Engineer: The target is bacterial 4-carboxymuconolactone decarboxylase: MIDALADIAPDFATYLFEFPFGDIYSRPGLSLRDREIATIAALAAMGTAQPQLKVHIEAGLNVGLSREEITEILMQMAVYAGFPAALNGLFAAREVFAARPVAEPPE

The starting design is a 91-residue minibinder: SAEEAIAAHEEAVEQPLSLLQVYALIRDVLRQMIPVLRRMRALYRRERELGPEDAEERARINREIRRLKRRKRRIYRVLMRAMAKLRAFRQ

Structure prediction before any mutation:
């Protein structure tokens, strides 16, 4: 992540993460499920605590990731990005999970 | 219709919303994005199968992709505004 540019290009990190819904996610070479796995992992590891991670946790649930799978992805980031990044990711997931209805619709 | 659903989301995101309502809106908006992405993926796949003599079908595919890109941008703008509301609840 290019955090050094936040003082002169505050929207650049947002642009980089908003681009996937543009052209990348439309490409057929990887399922939407697998794309969300990759995106959740990348956002958690980068640690720029933006609502983007929470949005992509929601998107992951919508394309078939379970809460357990999302938790596993975030825990795995402790290996690569350290415990603070992984913990922040798990807190973000807890907030998303708490905002969902008790009986979640399938599909 | 898909256009009516997007318009309803555009209106909803401009209202005062609780945190739970913001997450519900994000979930609903992302559910609208999924079929747009799936249709675009199918159209790109079909386009790769076309040969030189399929110019009319290629043109139809390109028009549909442009329409879907406009819909995707509308959905994405609602998502951006919903994310701004999440930021306002900040910790």
């Amino acid at each position: 992540m290019i955090d050094a540019l936040a003082d002169i290009a505050p929207d650049f990190a947002t642009y980089l993460f908003e681009f996937p819904f543009g052209d990348i996610y439309s490409r057929p070479g990887l399922s939407l499920r697998d794309r969300e796995i990759a995106t959740i992992a990348a956002l958690a590891a980068m640690g720029t605590a933006q609502p983007q991670l929470k949005v992509h946790i929601e998107a992951g649930l919508n394309v078939g990731l379970s809460r357990e799978e999302i938790t596993e992805i975030l825990m795995q980031m402790a290996v690569y990005a350290g415990f603070p990044a992984a913990l922040n990711g798990l807190f973000a997931a807890r907030e998303v999970f708490a905002a969902r209805p008790v009986a979640e619709p399938p599909e | 219709s898909a256009e009516e659903a997007i318009a309803a989301h555009e209106e909803a995101v401009e209202q005062p919303l609780s945190l739970l309502q913001v997450y519900a809106l994000i979930r609903d908006v992302l559910r609208q994005m999924i079929p747009v992405l799936r249709r675009m993926r199918a159209l790109y796949r079909r386009e790769r199968e076309l040969g030189p003599e399929d110019a009319e079908e290629r043109a139809r595919i390109n028009r549909e992709i442009r329409r879907l890109k406009r819909r995707k941008r509308r959905i994405y703008r609602v998502l951006m505004r919903a994310m701004a509301k999440l930021r306002a609840f900040r910790q």

What is the site like?

Analyst: It spans several target helices and neighboring loops, mixing hydrophobic side chains, charges and exposed backbone. Every structure and binding outcome here is a computed prediction, with nothing measured experimentally.

Engineer: The start has no reliable pose, so binder Arg45, in helix 2, has no assignable contacts. Is the arginine 45 to proline variant predicted to bind more strongly or more weakly?

Analyst: More weakly, and it also lacks a reliable pose. Proline probably disrupts the helix. The start remains the running best.

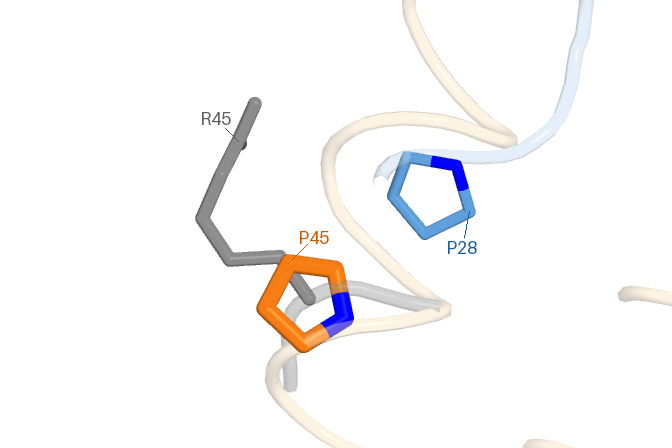
Arginine 45 to proline near target Pro28, with the old binder laid onto the new pose, old side chain gray, new orange and target blue. The close-ups each come from a single predicted structure, whose polar contacts are dashed; the text follows the consensus of the predictions, so the two can differ.

Engineer: Binder Arg31, on the same helix, likewise has no defined partner. What is the predicted net effect of arginine 31 to aspartate?

Analyst: A net gain, making this the running best. A pose emerges, with binder Asp31 hydrogen-bonding to target Asn62. A short acceptor likely suits that amide better than a long cation.

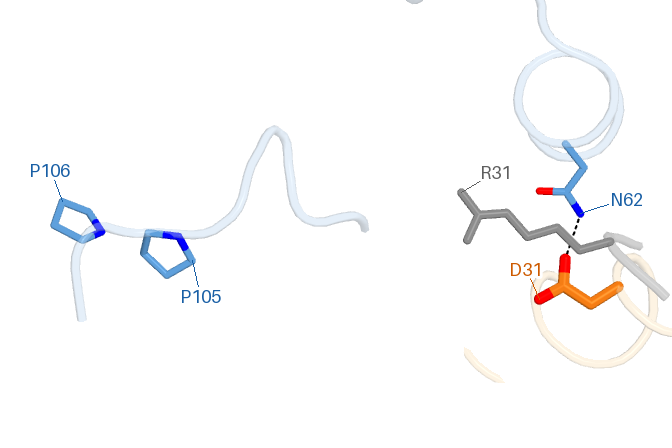
Arginine 31 to aspartate, with target Asn62, Pro105 and Pro106.

Engineer: Binder Arg41 touches target Ser26, Pro28 and Leu32, bonds to the target backbone at Arg27 and Leu30, and lies near target Arg35. Would arginine 41 to tyrosine be a gain or a loss?

Analyst: A large predicted loss, leaving no dependable pose. A rigid ring probably cannot fit this loop and reproduce those backbone bonds.

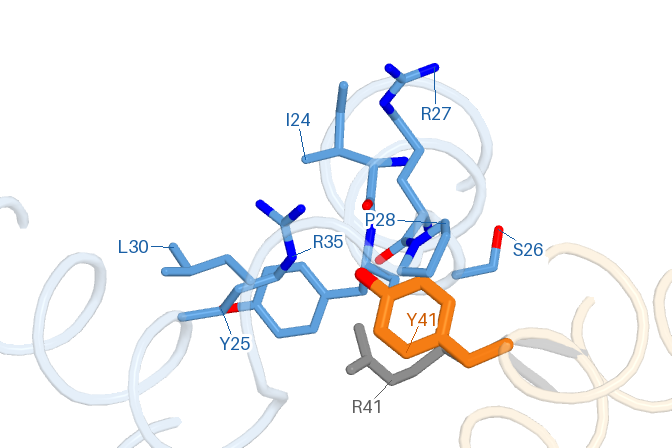
Arginine 41 to tyrosine, laid onto the earlier pose, with target Ile24 through Pro28, Leu30 and Arg35.

Engineer: In helix 2, binder Tyr23 rests against target Lys54, Glu95, Val96 and Ala99, hydrogen-bonding to that glutamate. Is tyrosine 23 to tryptophan deleterious?

Analyst: Yes, by prediction, and the placement becomes uncertain. Tryptophan may be too bulky, and it lacks the hydroxyl.

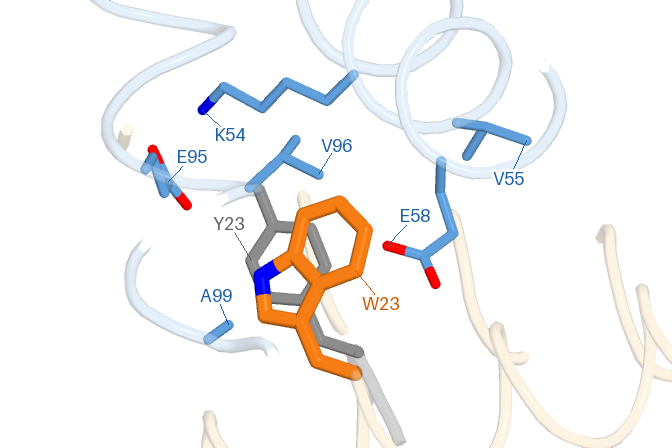
Tyrosine 23 to tryptophan, with target Lys54, Glu95, Val96 and Ala99.

Engineer: Binder Arg41 still holds the loop backbone beside target Arg35. Does the arginine 41 to glutamine variant retain, exceed or fall short of the running best's predicted binding?

Analyst: It exceeds it and is carried forward. Binder Gln41 keeps the packing and hydrogen-bonds to the backbone of target Tyr25, Arg27 and Leu30. The neutral amide likely satisfies the loop without repelling target Arg35.

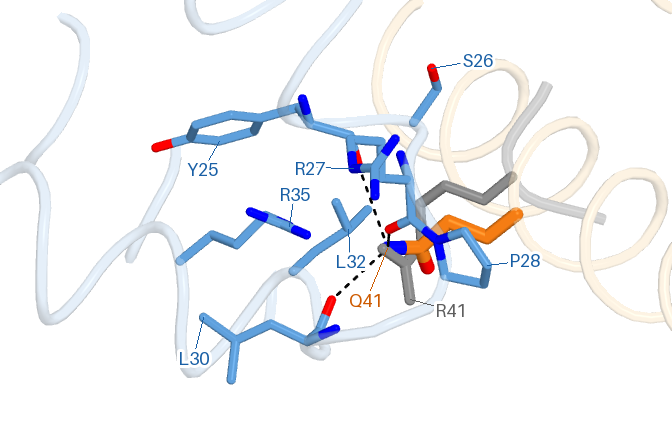
Arginine 41 to glutamine, with target Tyr25, Arg27, Leu30 and Arg35.

Engineer: Binder Tyr23 now also touches target Glu58. Is the tyrosine 23 to lysine variant a stronger or weaker binder?

Analyst: Far weaker in the model, with no settled pose. Despite the nearby glutamates, a positive charge apparently cannot substitute for the ring's packing.

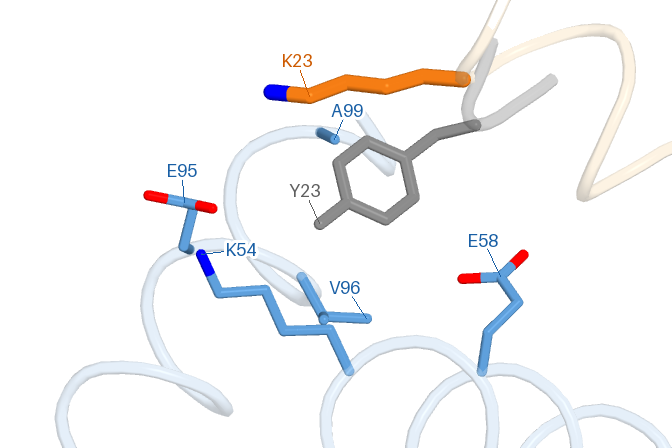
Tyrosine 23 to lysine, with target Lys54, Glu58 and Glu95.

Engineer: One turn along, binder Ile26 leans on target Glu58. What is the net effect of isoleucine 26 to tyrosine?

Analyst: A large net loss in predicted binding. The binder no longer docks convincingly, perhaps because the ring crowds the target helix.

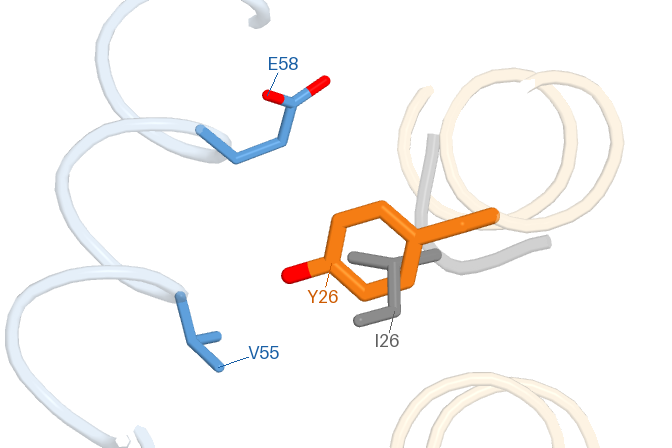
Isoleucine 26 to tyrosine, with target Val55 and Glu58.

Engineer: In helix 3, binder Lys72 touches target Gly22 and hydrogen-bonds to its backbone. Would lysine 72 to glycine be a predicted gain or loss?

Analyst: Neither, so lysine stays. Glycine only grazes target Phe17, while contacts along binder helix 2 rearrange, possibly compensating.

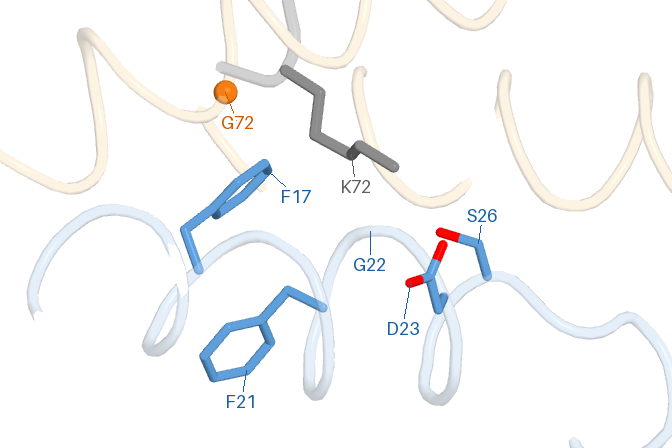
Lysine 72 to glycine, with target Phe17, Gly22 and Asp23.

Engineer: Binder Asp31 hydrogen-bonds to target Asn62. Is aspartate 31 to leucine deleterious to modelled binding?

Analyst: Yes. Leucine touches that asparagine without bonding, and binder Arg27 loses its salt bridge to target Glu58. Aspartate's hydrogen bond may help align this stretch of helix.

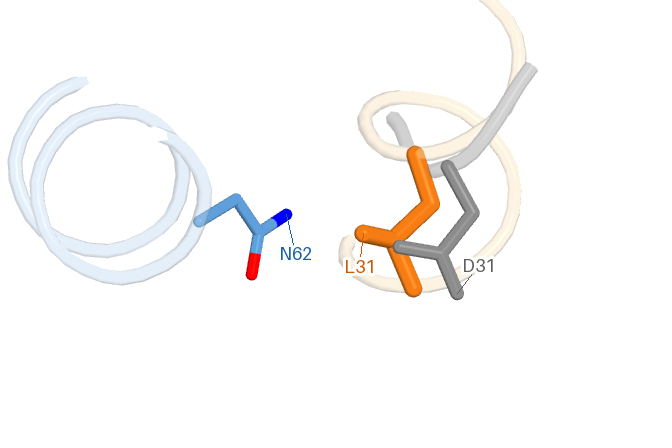
Aspartate 31 to leucine, with target Asn62.

Engineer: Binder Tyr23 still has its broad packing and its bond to target Glu95. Does tyrosine 23 to leucine retain, exceed or fall short of the running best's binding?

Analyst: It is predicted to fall far short, with no trustworthy pose. Hydrophobicity alone seems insufficient here.

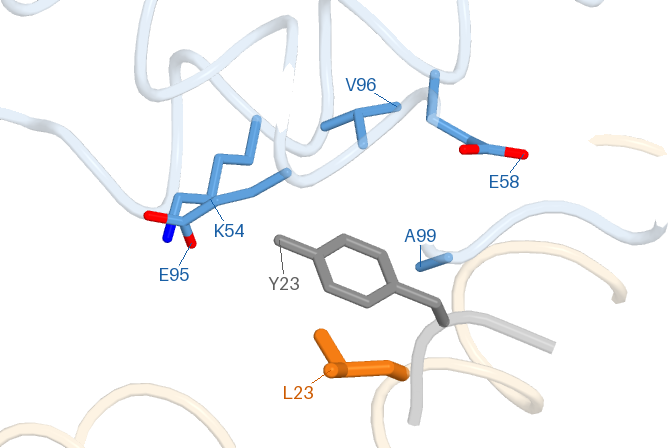
Tyrosine 23 to leucine, with target Lys54, Glu95, Val96 and Ala99.

Engineer: Binder Met40, in helix 2, lies against target Ser26. Is the methionine 40 to asparagine variant predicted to be stronger or weaker?

Analyst: About on par, so methionine stays. Asparagine keeps the contact, and both it and binder Lys72 gain hydrogen bonds to that serine. These may merely replace bonds to water.

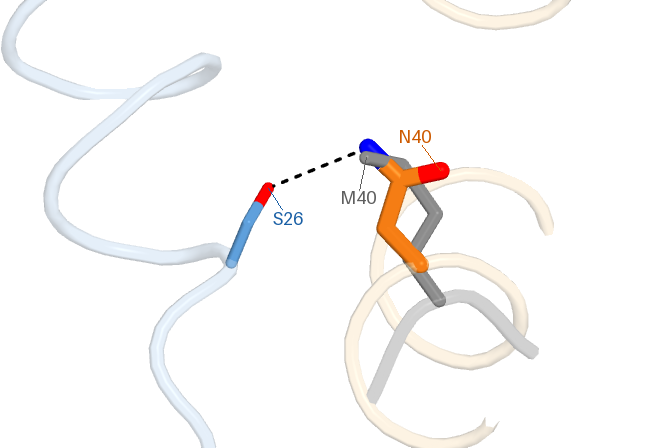
Methionine 40 to asparagine, with target Ser26.

Engineer: Binder Tyr76, in helix 3, contacts target Phe17, Glu18 and Phe21, bonding to that glutamate's backbone. What is the net effect of tyrosine 76 to glutamate?

Analyst: A predicted net gain, giving a new running best. Binder Glu76 meets target Phe19 and hydrogen-bonds to the backbone of target Gly22. Binder Met80 and Met83 gain contacts with target Phe19 and Pro20, respectively, suggesting that the loop seats better against this helix.

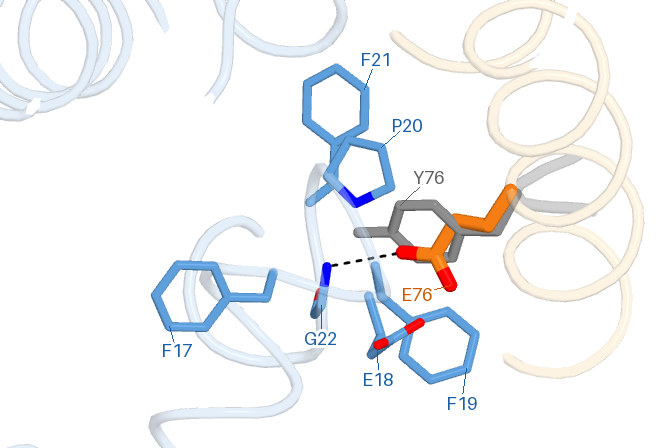
Tyrosine 76 to glutamate, with target Phe17 through Gly22.

Engineer: In helix 2, binder Arg27 forms a salt bridge with target Glu58, bonds to the backbone of target Ala99 and touches the like-charged target Arg100. Would arginine 27 to lysine be a gain or a loss?

Analyst: A computed loss. Lysine touches target Glu58 but makes neither polar link. Arginine's longer, forked side chain probably spans both partners as lysine cannot.

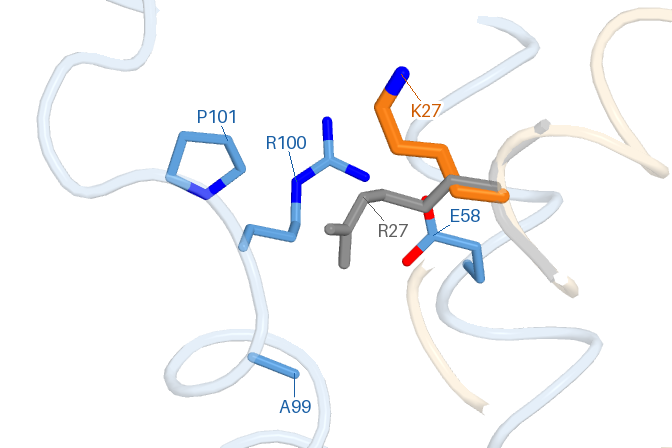
Arginine 27 to lysine, with target Glu58, Ala99 and Arg100.

Engineer: With binder Glu76 in place, binder Tyr23 touches target Lys54, Val96 and Ala99 and bonds to target Glu95. Is tyrosine 23 to leucine deleterious in this setting?

Analyst: Yes, severely, in the prediction. A pose survives, but leucine reaches only target Glu95 and Ala99, without a hydrogen bond. Both ring and hydroxyl likely matter.

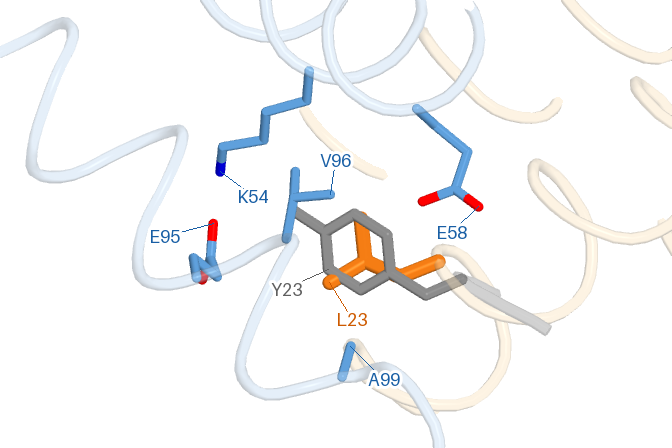
Tyrosine 23 to leucine, with target Lys54, Glu95, Val96 and Ala99.

Engineer: Binder Leu79, in helix 3, nestles against target Pro20 and Phe21. Does leucine 79 to phenylalanine retain, exceed or fall short of the running best's predicted binding?

Analyst: It falls far short, and no clear pose remains. The space probably cannot accommodate the larger, flat ring.

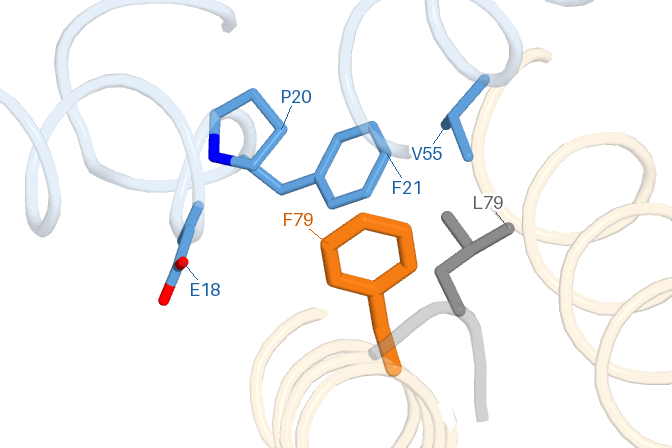
Leucine 79 to phenylalanine, with target Pro20, Phe21 and Val55.

Engineer: Binder Lys72 now has a salt bridge to target Asp23 alongside its backbone bond to target Gly22. Is the lysine 72 to glycine variant stronger or weaker here?

Analyst: Weaker, as modelled. Glycine makes no lasting contact, and binder Glu76 loses its bond to target Gly22. Removing lysine is neutral with binder Tyr76, so its value seems to depend on this newer polar network.

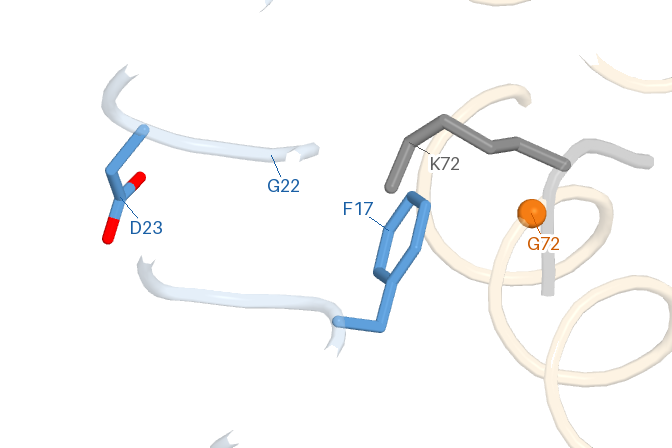
Lysine 72 to glycine, with target Phe17, Gly22 and Asp23.

Engineer: Binder Arg87, late in helix 3, touches target Pro51. What is the net effect of arginine 87 to asparagine?

Analyst: No net effect is predicted, and arginine stays. Asparagine touches the same proline, so the charge appears dispensable.

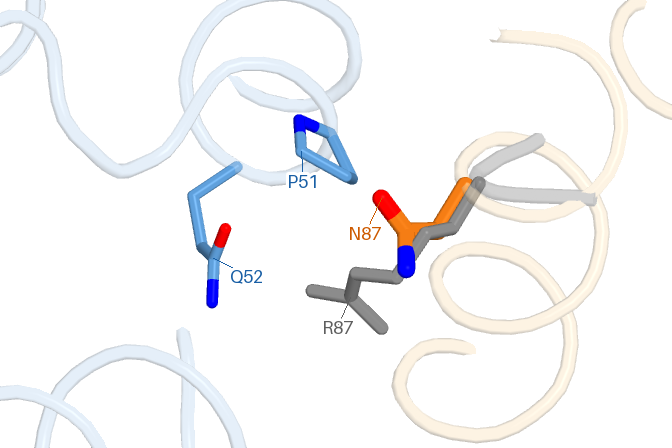
Arginine 87 to asparagine, with target Pro51 and Gln52.

Engineer: Which design is best overall?

Analyst: The one combining three replacements: arginine 31 to aspartate, arginine 41 to glutamine and tyrosine 76 to glutamate. It has a confidently modelled interface and is predicted to bind far better than the start: SAEEAIAAHEEAVEQPLSLLQVYALIRDVLDQMIPVLRRMQALYRRERELGPEDAEERARINREIRRLKRRKRRIERVLMRAMAKLRAFRQ

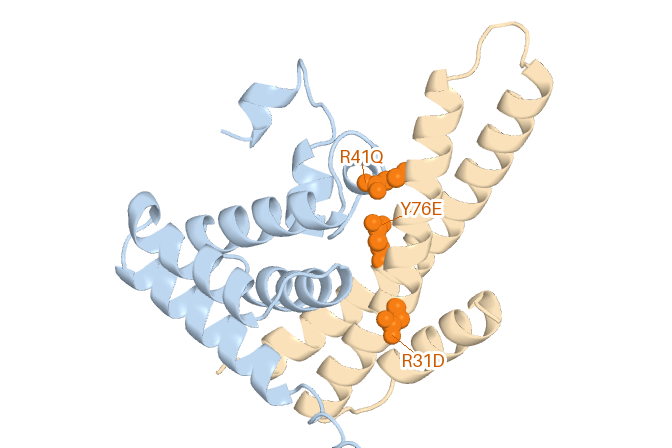
The whole complex, target pale blue and binder pale orange, with side chains that differ from the start as orange spheres.

Engineer: What does this target want from a binder?

Analyst: The predictions favor two helices with a hydrophobic face and well-matched polar anchors. Binder Leu30, Met33, Leu37 and Leu79 gather around target Phe21, while binder Met80 and Met83 cover target Pro20, though among these only position 79 is probed.

On binder helix 2, they favor tyrosine at 23 for packing and bonding to target Glu95, arginine at 27 for target Glu58 and Ala99, a short acceptor at 31 for target Asn62, and a neutral amide at 41 for the loop backbone. On helix 3, they favor glutamate at 76 together with lysine at 72, beside target Gly22 and Asp23. Binder positions 40 and 87 tolerate asparagine.

They disfavor aromatic rings at binder positions 26, 41 and 79, proline at 45, lysine at 27, arginine or leucine at 31, and tryptophan, lysine or leucine at 23.